# Shaping a minibinder for a DUF3793 protein

An arginine stands on a loop of our target, and the first helix of our binder meets it in two ways: an aspartate pairs with its charge, and an isoleucine rests against it. The target is a DUF3793 domain-containing protein from Eubacteriales, possibly just one domain of it. The binder is a helical miniprotein of 87 residues.

Target sequence: MNRETLKIVQKLDRESLEVQLLLQCAPMIAGLKASNLLIIASENEEDARKILNGTRISCVRLARMDKKTTMLIYHERWLKEYLASEEVIRLLCVLGYEGKGFYEVLHSVKEKYRSYIGKKGDFPHELGLLLGYPAEDVQGYMENKGRNYLCTGYWQVYADPAAKLSLFQKFELARERLIRAIFDGKEIQELIQVAGG

Starting binder: MSLDEAKIAALRVLSLLIFFVKSSGEDSEEEVKLLNKAKKKVRKEKSKKKIKKIVKKVMKKIGISKESLEIIFKKGPLENEAIEFIF

Predicted starting complex, target first:
Amino acid sequence: MNRETLKIVQKLDRESLEVQLLLQCAPMIAGLKASNLLIIASENEEDARKILNGTRISCVRLARMDKKTTMLIYHERWLKEYLASEEVIRLLCVLGYEGKGFYEVLHSVKEKYRSYIGKKGDFPHELGLLLGYPAEDVQGYMENKGRNYLCTGYWQVYADPAAKLSLFQKFELARERLIRAIFDGKEIQELIQVAGG
Amino acid sequence: MSLDEAKIAALRVLSLLIFFVKSSGEDSEEEVKLLNKAKKKVRKEKSKKKIKKIVKKVMKKIGISKESLEIIFKKGPLENEAIEFIF
């Protein structure tokens, strides 16, 4: 996000669910990534589901805390296809998911994530795969315990940093365009239907 | 939070700030140097309180408030935990 767009966001109602959807989920809304995390006020979960209802975007609650709820929002067909790729399947097998289907992986990640925030388990690194991160970067994160990354942006990069930085710039441009559109008075559902089409 | 975890969190914030300032084009060279210097200081530091101070000091030098940081990087639990550690 450039400094001009940051100034625009400072003028927006950042308590607005629509603004938060664009700030957190622009790459997925723009059709550049199959999924995103959405972390919102727990009282806004029903409204978030209503906005997504009737779109191609699915959602699942990963965890609900007193004030904040974490959701995975995703294009189901696209995310299934991504998780079926050879490198992702290989890493999922290493992580204990050999022979597991999409919904089994999702259910297990939800359980592990809830255990993690309850301080009863480790962070489920396979969440990075559900977020569409490249298998080599998820594996690099695991092997290096979050250290020694070559660069970062939307995730910590362990391989091919030039290609990842170029991709991150595409994500930032999409976020800037969507923020500008909301500032100019467009409705979030209009942006979701056009970008997700 | 352990000292090691505090360093990881601080380095994550500093590295995300490098990504942000580079999105501004060629004028970022001085800001990147300041952020890399701060990363070196964090790696050597043995006090969690001083680690927070290092991060806050460089954010002030590059003109990034807590509010701006939250707008730029509110993307996931690890990022949110790192921001909450600093502030």
């Amino acid at each position: 996000m450039n400094r001009e767009t940051l100034k625009i966001v400072q003028k927006l109602d950042r308590e607005s669910l629509e603004v938060q959807l664009l700030l957190q989920c622009a790459p997925m809304i723009a059709g550049l990534k199959a999924s995103n995390l959405l972390i919102i006020a727990s009282e806004n979960e029903e409204d978030a589901r209503k906005i997504l209802n009737g779109t191609r975007i699915s959602c699942v609650r990963l965890a609900r805390m007193d004030k904040k709820t974490t959701m995975l929002i995703y294009h189901e067909r696209w995310l299934k296809e991504y998780l079926a790729s050879e490198e992702v399947i290989r890493l999922l097998c290493v992580l204990g998911y050999e022979g597991k289907g999409f919904y089994e992986v999702l259910h297990s990640v939800k359980e592990k994530y809830r255990s993690y925030i309850g301080k009863k388990g480790d962070f489920p690194h396979e969440l990075g795969l559900l977020l569409g991160y490249p298998a080599e970067d998820v594996q690099g994160y695991m092997e290096n315990k979050g250290r020694n990354y070559l660069c970062t942006g939307y995730w910590q990069v362990y391989a091919d940093p030039a290609a990842k930085l170029s991709l991150f710039q595409k994500f930032e441009l999409a976020r800037e365009r969507l923020i500008r559109a909301i500032f100019d008075g467009k409705e979030i559902q209009e942006l979701i239907q056009v970008a997700g089409g | 939070m352990s000292l090691d975890e505090a360093k990881i969190a601080a380095l994550r914030v500093l590295s995300l700030l490098i990504f942000f300032v580079k999105s501004s084009g060629e004028d970022s060279e001085e800001e990147v140097k300041l952020l890399n210097k701060a990363k070196k200081k964090v790696r050597k530091e043995k006090s969690k309180k001083k680690i927070k101070k290092i991060v806050k000091k460089v954010m002030k030098k590059i003109g990034i408030s807590k509010e701006s940081l939250e707008i730029i990087f509110k993307k996931g639990p690890l990022e949110n935990e790192a921001i909450e550690f600093i502030f």

That arginine is Arg147. Every structure and binding outcome we discuss is a computational prediction, not a measurement. At each step, a script mutates the current lead, our best binder so far, and we compare the variant with it.

## 1. Arg43→Glu and Asn80→Glu

In the starting binder, Arg43 on helix 2 has no steady target contact, and Asn80 on helix 5 only grazes target Ile39. Changing both to glutamate is computed to be favorable, and the variant becomes the current lead.

Glu43 forms a salt bridge with target Arg147, while Glu80 packs against Ile39. Replacing a positive charge with a negative one near an arginine plausibly helps, though we cannot divide the credit between the mutations.

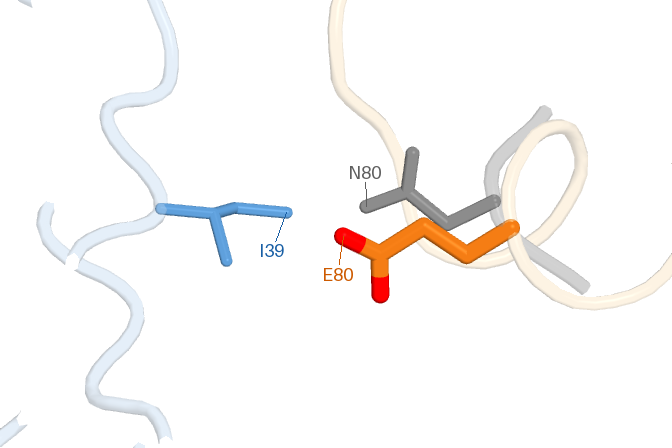
Asn80→Glu beside target Ile39, with the old side chain gray, the new one orange and target residues blue. These views use one predicted model apiece and draw its polar contacts as dashes; only those that persist from model to model count as bonds in the text.

## 2. Ile62→Val

Ile62, on helix 3, makes a backbone hydrogen bond with target Arg3. Shortening it is computed to be neutral, so the lead stands. Val62 hardly reaches Arg3, which suggests that this bond contributes little.

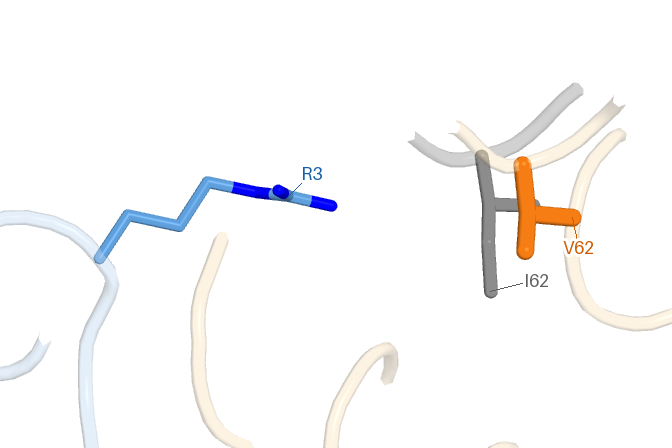
Ile62→Val with target Arg3.

## 3. Ser24→Asn and Ile71→His

Ser24, on helix 1, lies against target Asn2. Ile71, on helix 4, packs against target Met1, Leu6, Val9 and Arg14. Together, these mutations are computed to be strongly unfavorable, and we discard them.

Asn24 adds a hydrogen bond to the backbone of target Arg3, but His71 keeps only Val9 and Arg14. A polar ring probably suits this largely hydrophobic patch poorly, although Asn24 may share the blame.

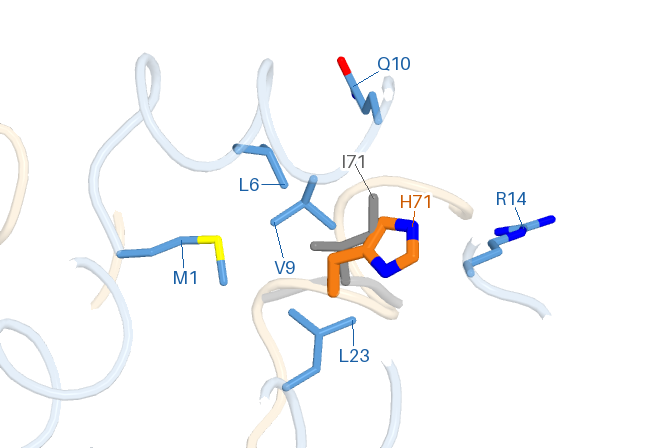
Ile71→His among target Met1, Leu6, Val9 and Arg14.

## 4. Ile72→Met

Next door, Ile72 touches target Met1 and Leu6, and makes a backbone hydrogen bond with Arg175. Methionine is computed to make no real difference, and we keep isoleucine. Met72 lets go of Met1 but retains the other contacts, so another hydrophobic side chain apparently serves.

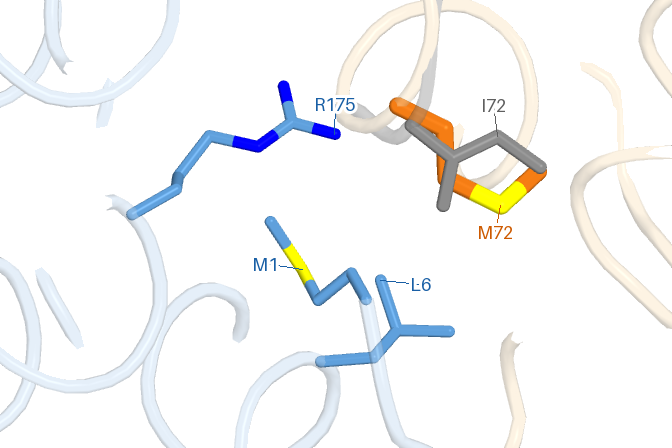
Ile72→Met with target Met1, Leu6 and Arg175.

## 5. Ile62→Thr and Ile71→Glu

We return to Ile62, bonded to target Arg3, and Ile71, seated in its hydrophobic patch. This pair is computed to be unfavorable and is dropped.

Thr62 has no steady contact, and Glu71 merely brushes target Arg14 and Leu23. Since losing the Arg3 bond cost little in step 2, the lost packing at position 71 is the likelier cause.

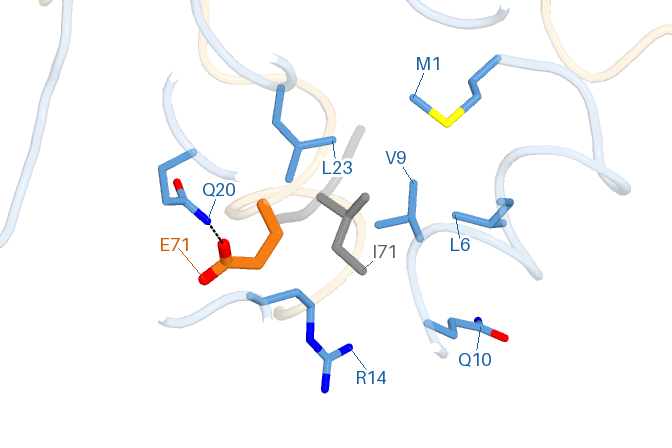
Ile71→Glu near target Met1, Leu6, Val9, Arg14 and Leu23.

## 6. Gly63→Val

Gly63 sits in a loop, in faint contact with target Arg3. Valine here is computed to be highly unfavorable, and the lead is unchanged.

The variant cannot be placed reliably on the target, so we have no contacts to interpret. Glycine may allow a backbone turn that branched valine resists.

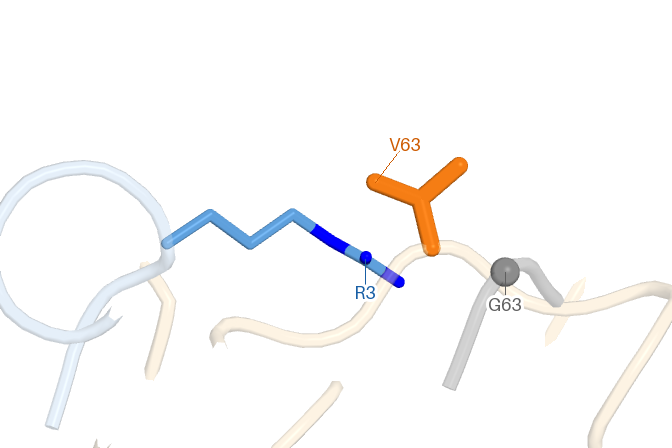
Gly63→Val near target Arg3, with the variant laid onto the earlier design's pose.

## 7. Phe20→Tyr

Phe20, on helix 1, packs against target Met1 and Arg3. Adding a hydroxyl is computed to be favorable, and we carry Tyr20 forward in the current lead.

The ring now rests against target Glu172 instead. A polar tip may suit that charged neighbor, although the model shows packing rather than a hydrogen bond.

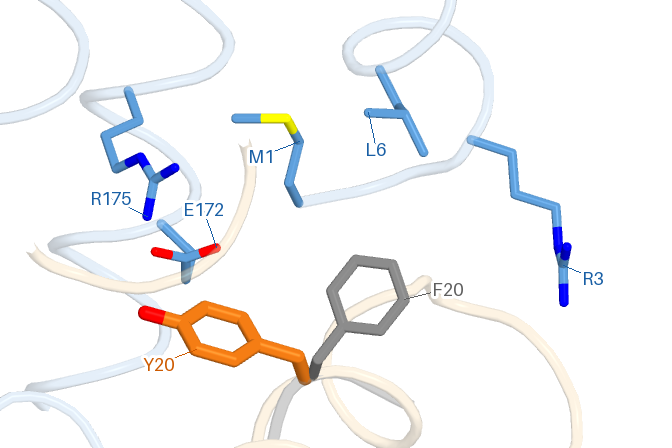
Phe20→Tyr with target Met1, Arg3 and Glu172.

## 8. Ile8→Pro and Ser24→Val

Both positions are on helix 1. Ile8 leans on target Arg147, while Ser24 now only skims target Met1, Asn2 and Arg3. The combination is computed to be strongly unfavorable, and we set it aside.

Val24 packs against Arg3, but Pro8 nearly loses Arg147, and binder Asp4 loses its salt bridge to that arginine. Proline lacks the backbone hydrogen that a helix needs, so distortion is plausible, though its effect is not isolated.

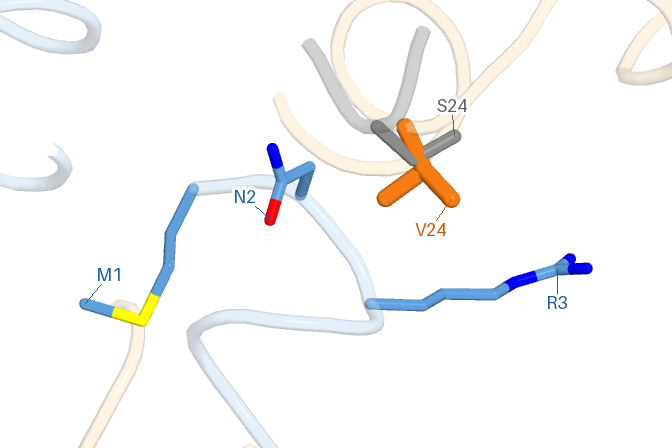
Ser24→Val beside target Met1, Asn2 and Arg3.

## 9. Ser68→Phe

Ser68, on helix 4, lightly touches target Leu6 and Gln10. The larger residue is computed to be unfavorable, so serine stays.

Phe68 does pack against Leu6. However, binder Ile71 loses target Met1, and binder Lys74 loses its packing and backbone hydrogen bond with target Tyr154. The bulky ring may push its neighbors out of position.

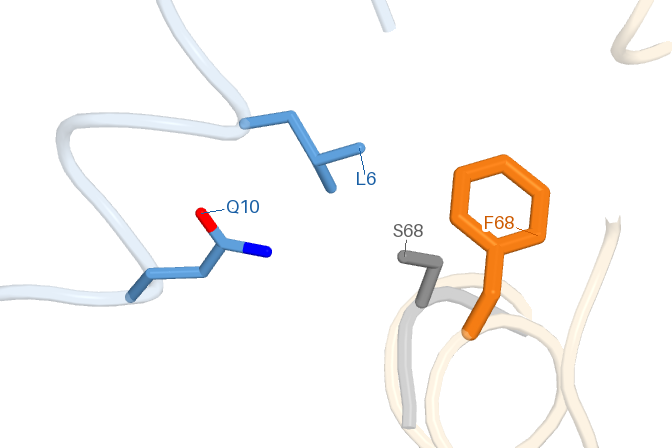
Ser68→Phe with target Leu6 and Gln10.

## 10. Lys75→Glu

Lys75, in the loop after helix 4, packs against target Gln24. Reversing its charge is computed to be unfavorable, and we retain lysine.

Glu75 lies against target Tyr154, while binder Lys74 picks up Gln24 and gives up its hydrogen bond to target Tyr133. This rearrangement of the loop may be the cost.

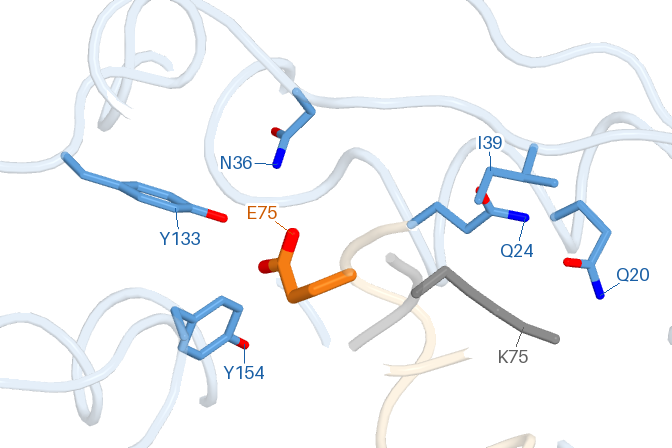
Lys75→Glu near target Gln24, Tyr133 and Tyr154.

## 11. Ser23→Tyr and Glu67→Asp

Ser23, on helix 1, grazes target Met1, Asn2, Gln169, Glu172 and Glu176. Glu67, on helix 4, just reaches target Arg14. The result is computed to be neutral, and neither mutation is kept.

Tyr23 packs against all of its old neighbors except Asn2 and hydrogen-bonds to Glu176, while Asp67 forms a salt bridge with Arg14. Meanwhile, binder Phe19 trades target Thr152 and Tyr154 for Leu165, perhaps offsetting those gains.

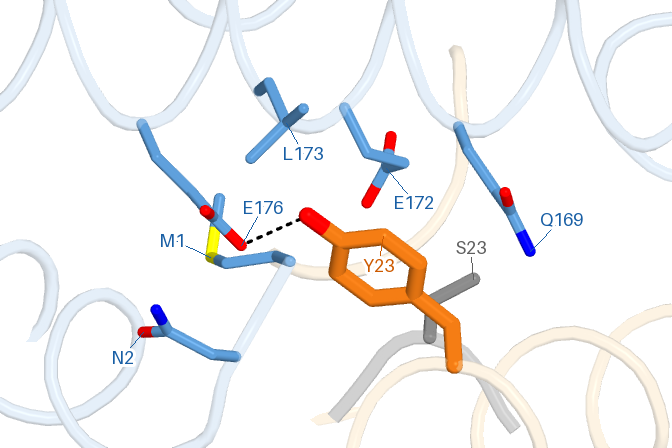
Ser23→Tyr with target Met1, Gln169, Glu172 and Glu176.

## 12. Glu67→Asp

Now we shorten Glu67 alone, starting from the same faint contact with target Arg14. Again the mutation is computed to be neutral, and the lead holds. The salt bridge reappears, but perhaps it barely repays the cost of taking both charges away from water.

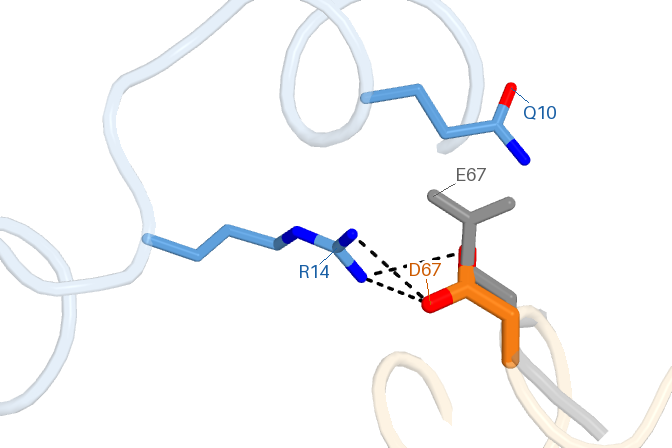
Glu67→Asp beside target Gln10 and Arg14.

## 13. Leu11→Asp

Leu11, on helix 1, makes a backbone hydrogen bond with target Tyr149. Aspartate is computed to be unfavorable, and we leave it behind.

Asp11 both hydrogen-bonds to Tyr149 and packs against it, so these contacts do not explain the decline. Aspartate's poor helix propensity, or partial burial of its charge, might.

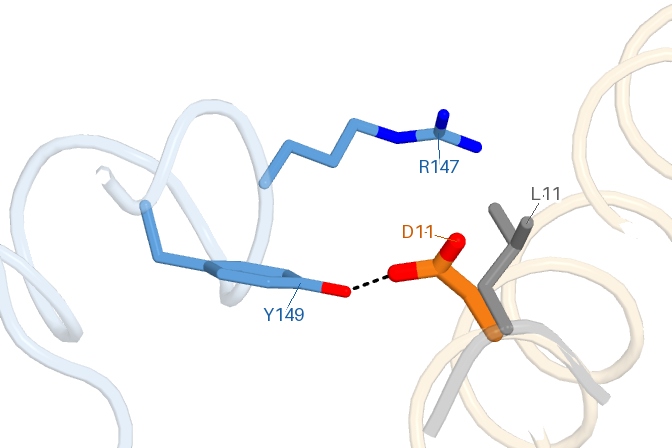
Leu11→Asp with target Arg147 and Tyr149.

## 14. Leu11→Phe and Leu78→Pro

Here we change Leu11, with its bond to target Tyr149, along with Leu78 on helix 5, which scarcely touches target Tyr116 and Tyr141. The pair is computed to be very unfavorable and goes no further.

Both positions keep their contacts, but binder Leu16 loses target Gly153, and binder Ile71 and Ile72 lose target Met1. A second proline after binder Pro77 could distort the helix, or Phe11 could crowd the fold.

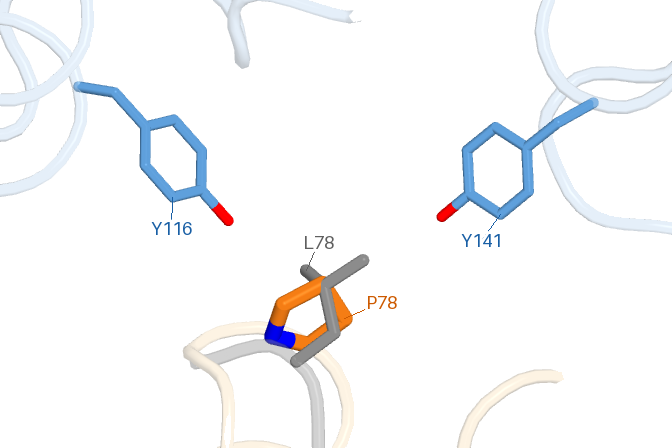
Leu78→Pro near target Tyr116 and Tyr141.

## 15. Ser23→Tyr and Ser24→Ala

Both serines lie loosely along the target's first residues, with Ser23 also near target Gln169, Glu172 and Glu176. Replacing them is computed to leave binding about the same, so the serines remain.

Tyr23 repeats its contacts from step 11, and Ala24 packs against target Asn2. Binder Phe19 again exchanges target Tyr154 for Leu165, which may cancel the benefit.

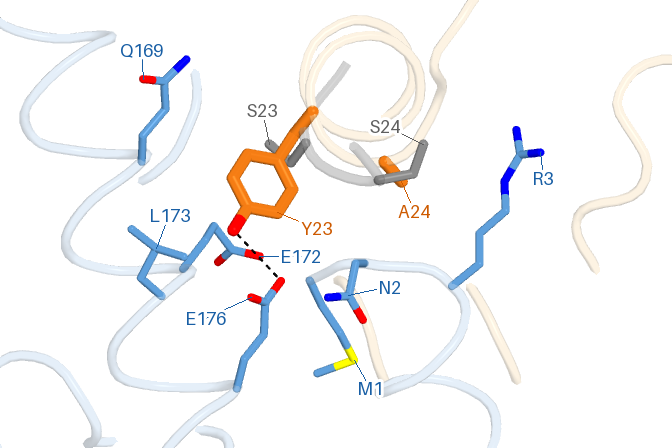
Ser23→Tyr and Ser24→Ala with target Met1, Asn2, Gln169, Glu172 and Glu176.

## 16. Ser23→Tyr and Gly25→Asp

Ser23 has the same light contacts as before, and Gly25, in the following loop, has no steady partner. This variant is computed to be neutral and does not replace the lead.

Asp25 forms a salt bridge with target Arg3, and Tyr23 bonds to target Glu176. Binder Phe19 shifts off target Tyr154 once more, so we seem to be trading one contact for another.

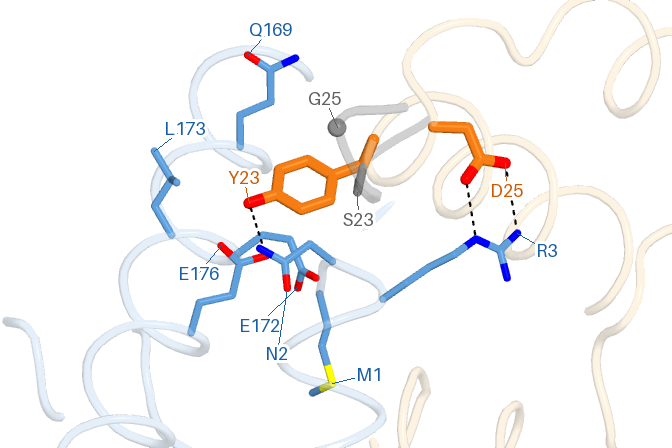
Ser23→Tyr and Gly25→Asp with target Met1, Arg3, Gln169, Glu172 and Glu176.

## What this target wants from a binder

Our best design is the lead from step 7, carrying Phe20→Tyr, Arg43→Glu and Asn80→Glu. Its modelled interface is confident, and it is computed to be far more favorable than the start.

Final binder: MSLDEAKIAALRVLSLLIFYVKSSGEDSEEEVKLLNKAKKKVEKEKSKKKIKKIVKKVMKKIGISKESLEIIFKKGPLEEEAIEFIF

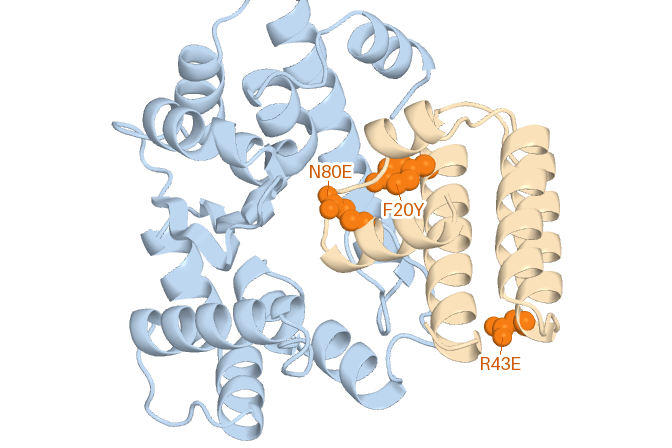
The final complex, with the target pale blue, the binder pale orange and side chains that differ from the start as orange spheres.

The predictions favor acidic partners for target Arg147, supplied by binder Asp4 and Glu43, with Ile8 packed alongside. Further along helix 1, Leu11 and Ser15 hydrogen-bond to target Tyr149, and Leu16 covers target Thr152 and Gly153. Aromatic Phe19 spans those residues and target Tyr154, Phe168 and Glu172, and tyrosine is preferred to phenylalanine at binder position 20.

The target's first helix appears to want hydrophobic side chains at binder positions 71 and 72, with a small residue at 68. Beyond them, binder Lys74 bonds to target Tyr133 and Tyr154, and lysine is favored over glutamate at 75. Binder Glu80 packs on target Ile39 and pairs with target Lys68, while binder Glu81 bonds to target Tyr116.

The predictions argue against replacing binder Gly63 with valine, or putting aspartate at 11 or a bulky ring at 68. Less certainly, because these came in pairs, they discourage polar residues at 71 and new prolines in helices. Extra contacts from binder positions 23, 25 and 67 bring no predicted gain, so judge each new contact together with what it displaces.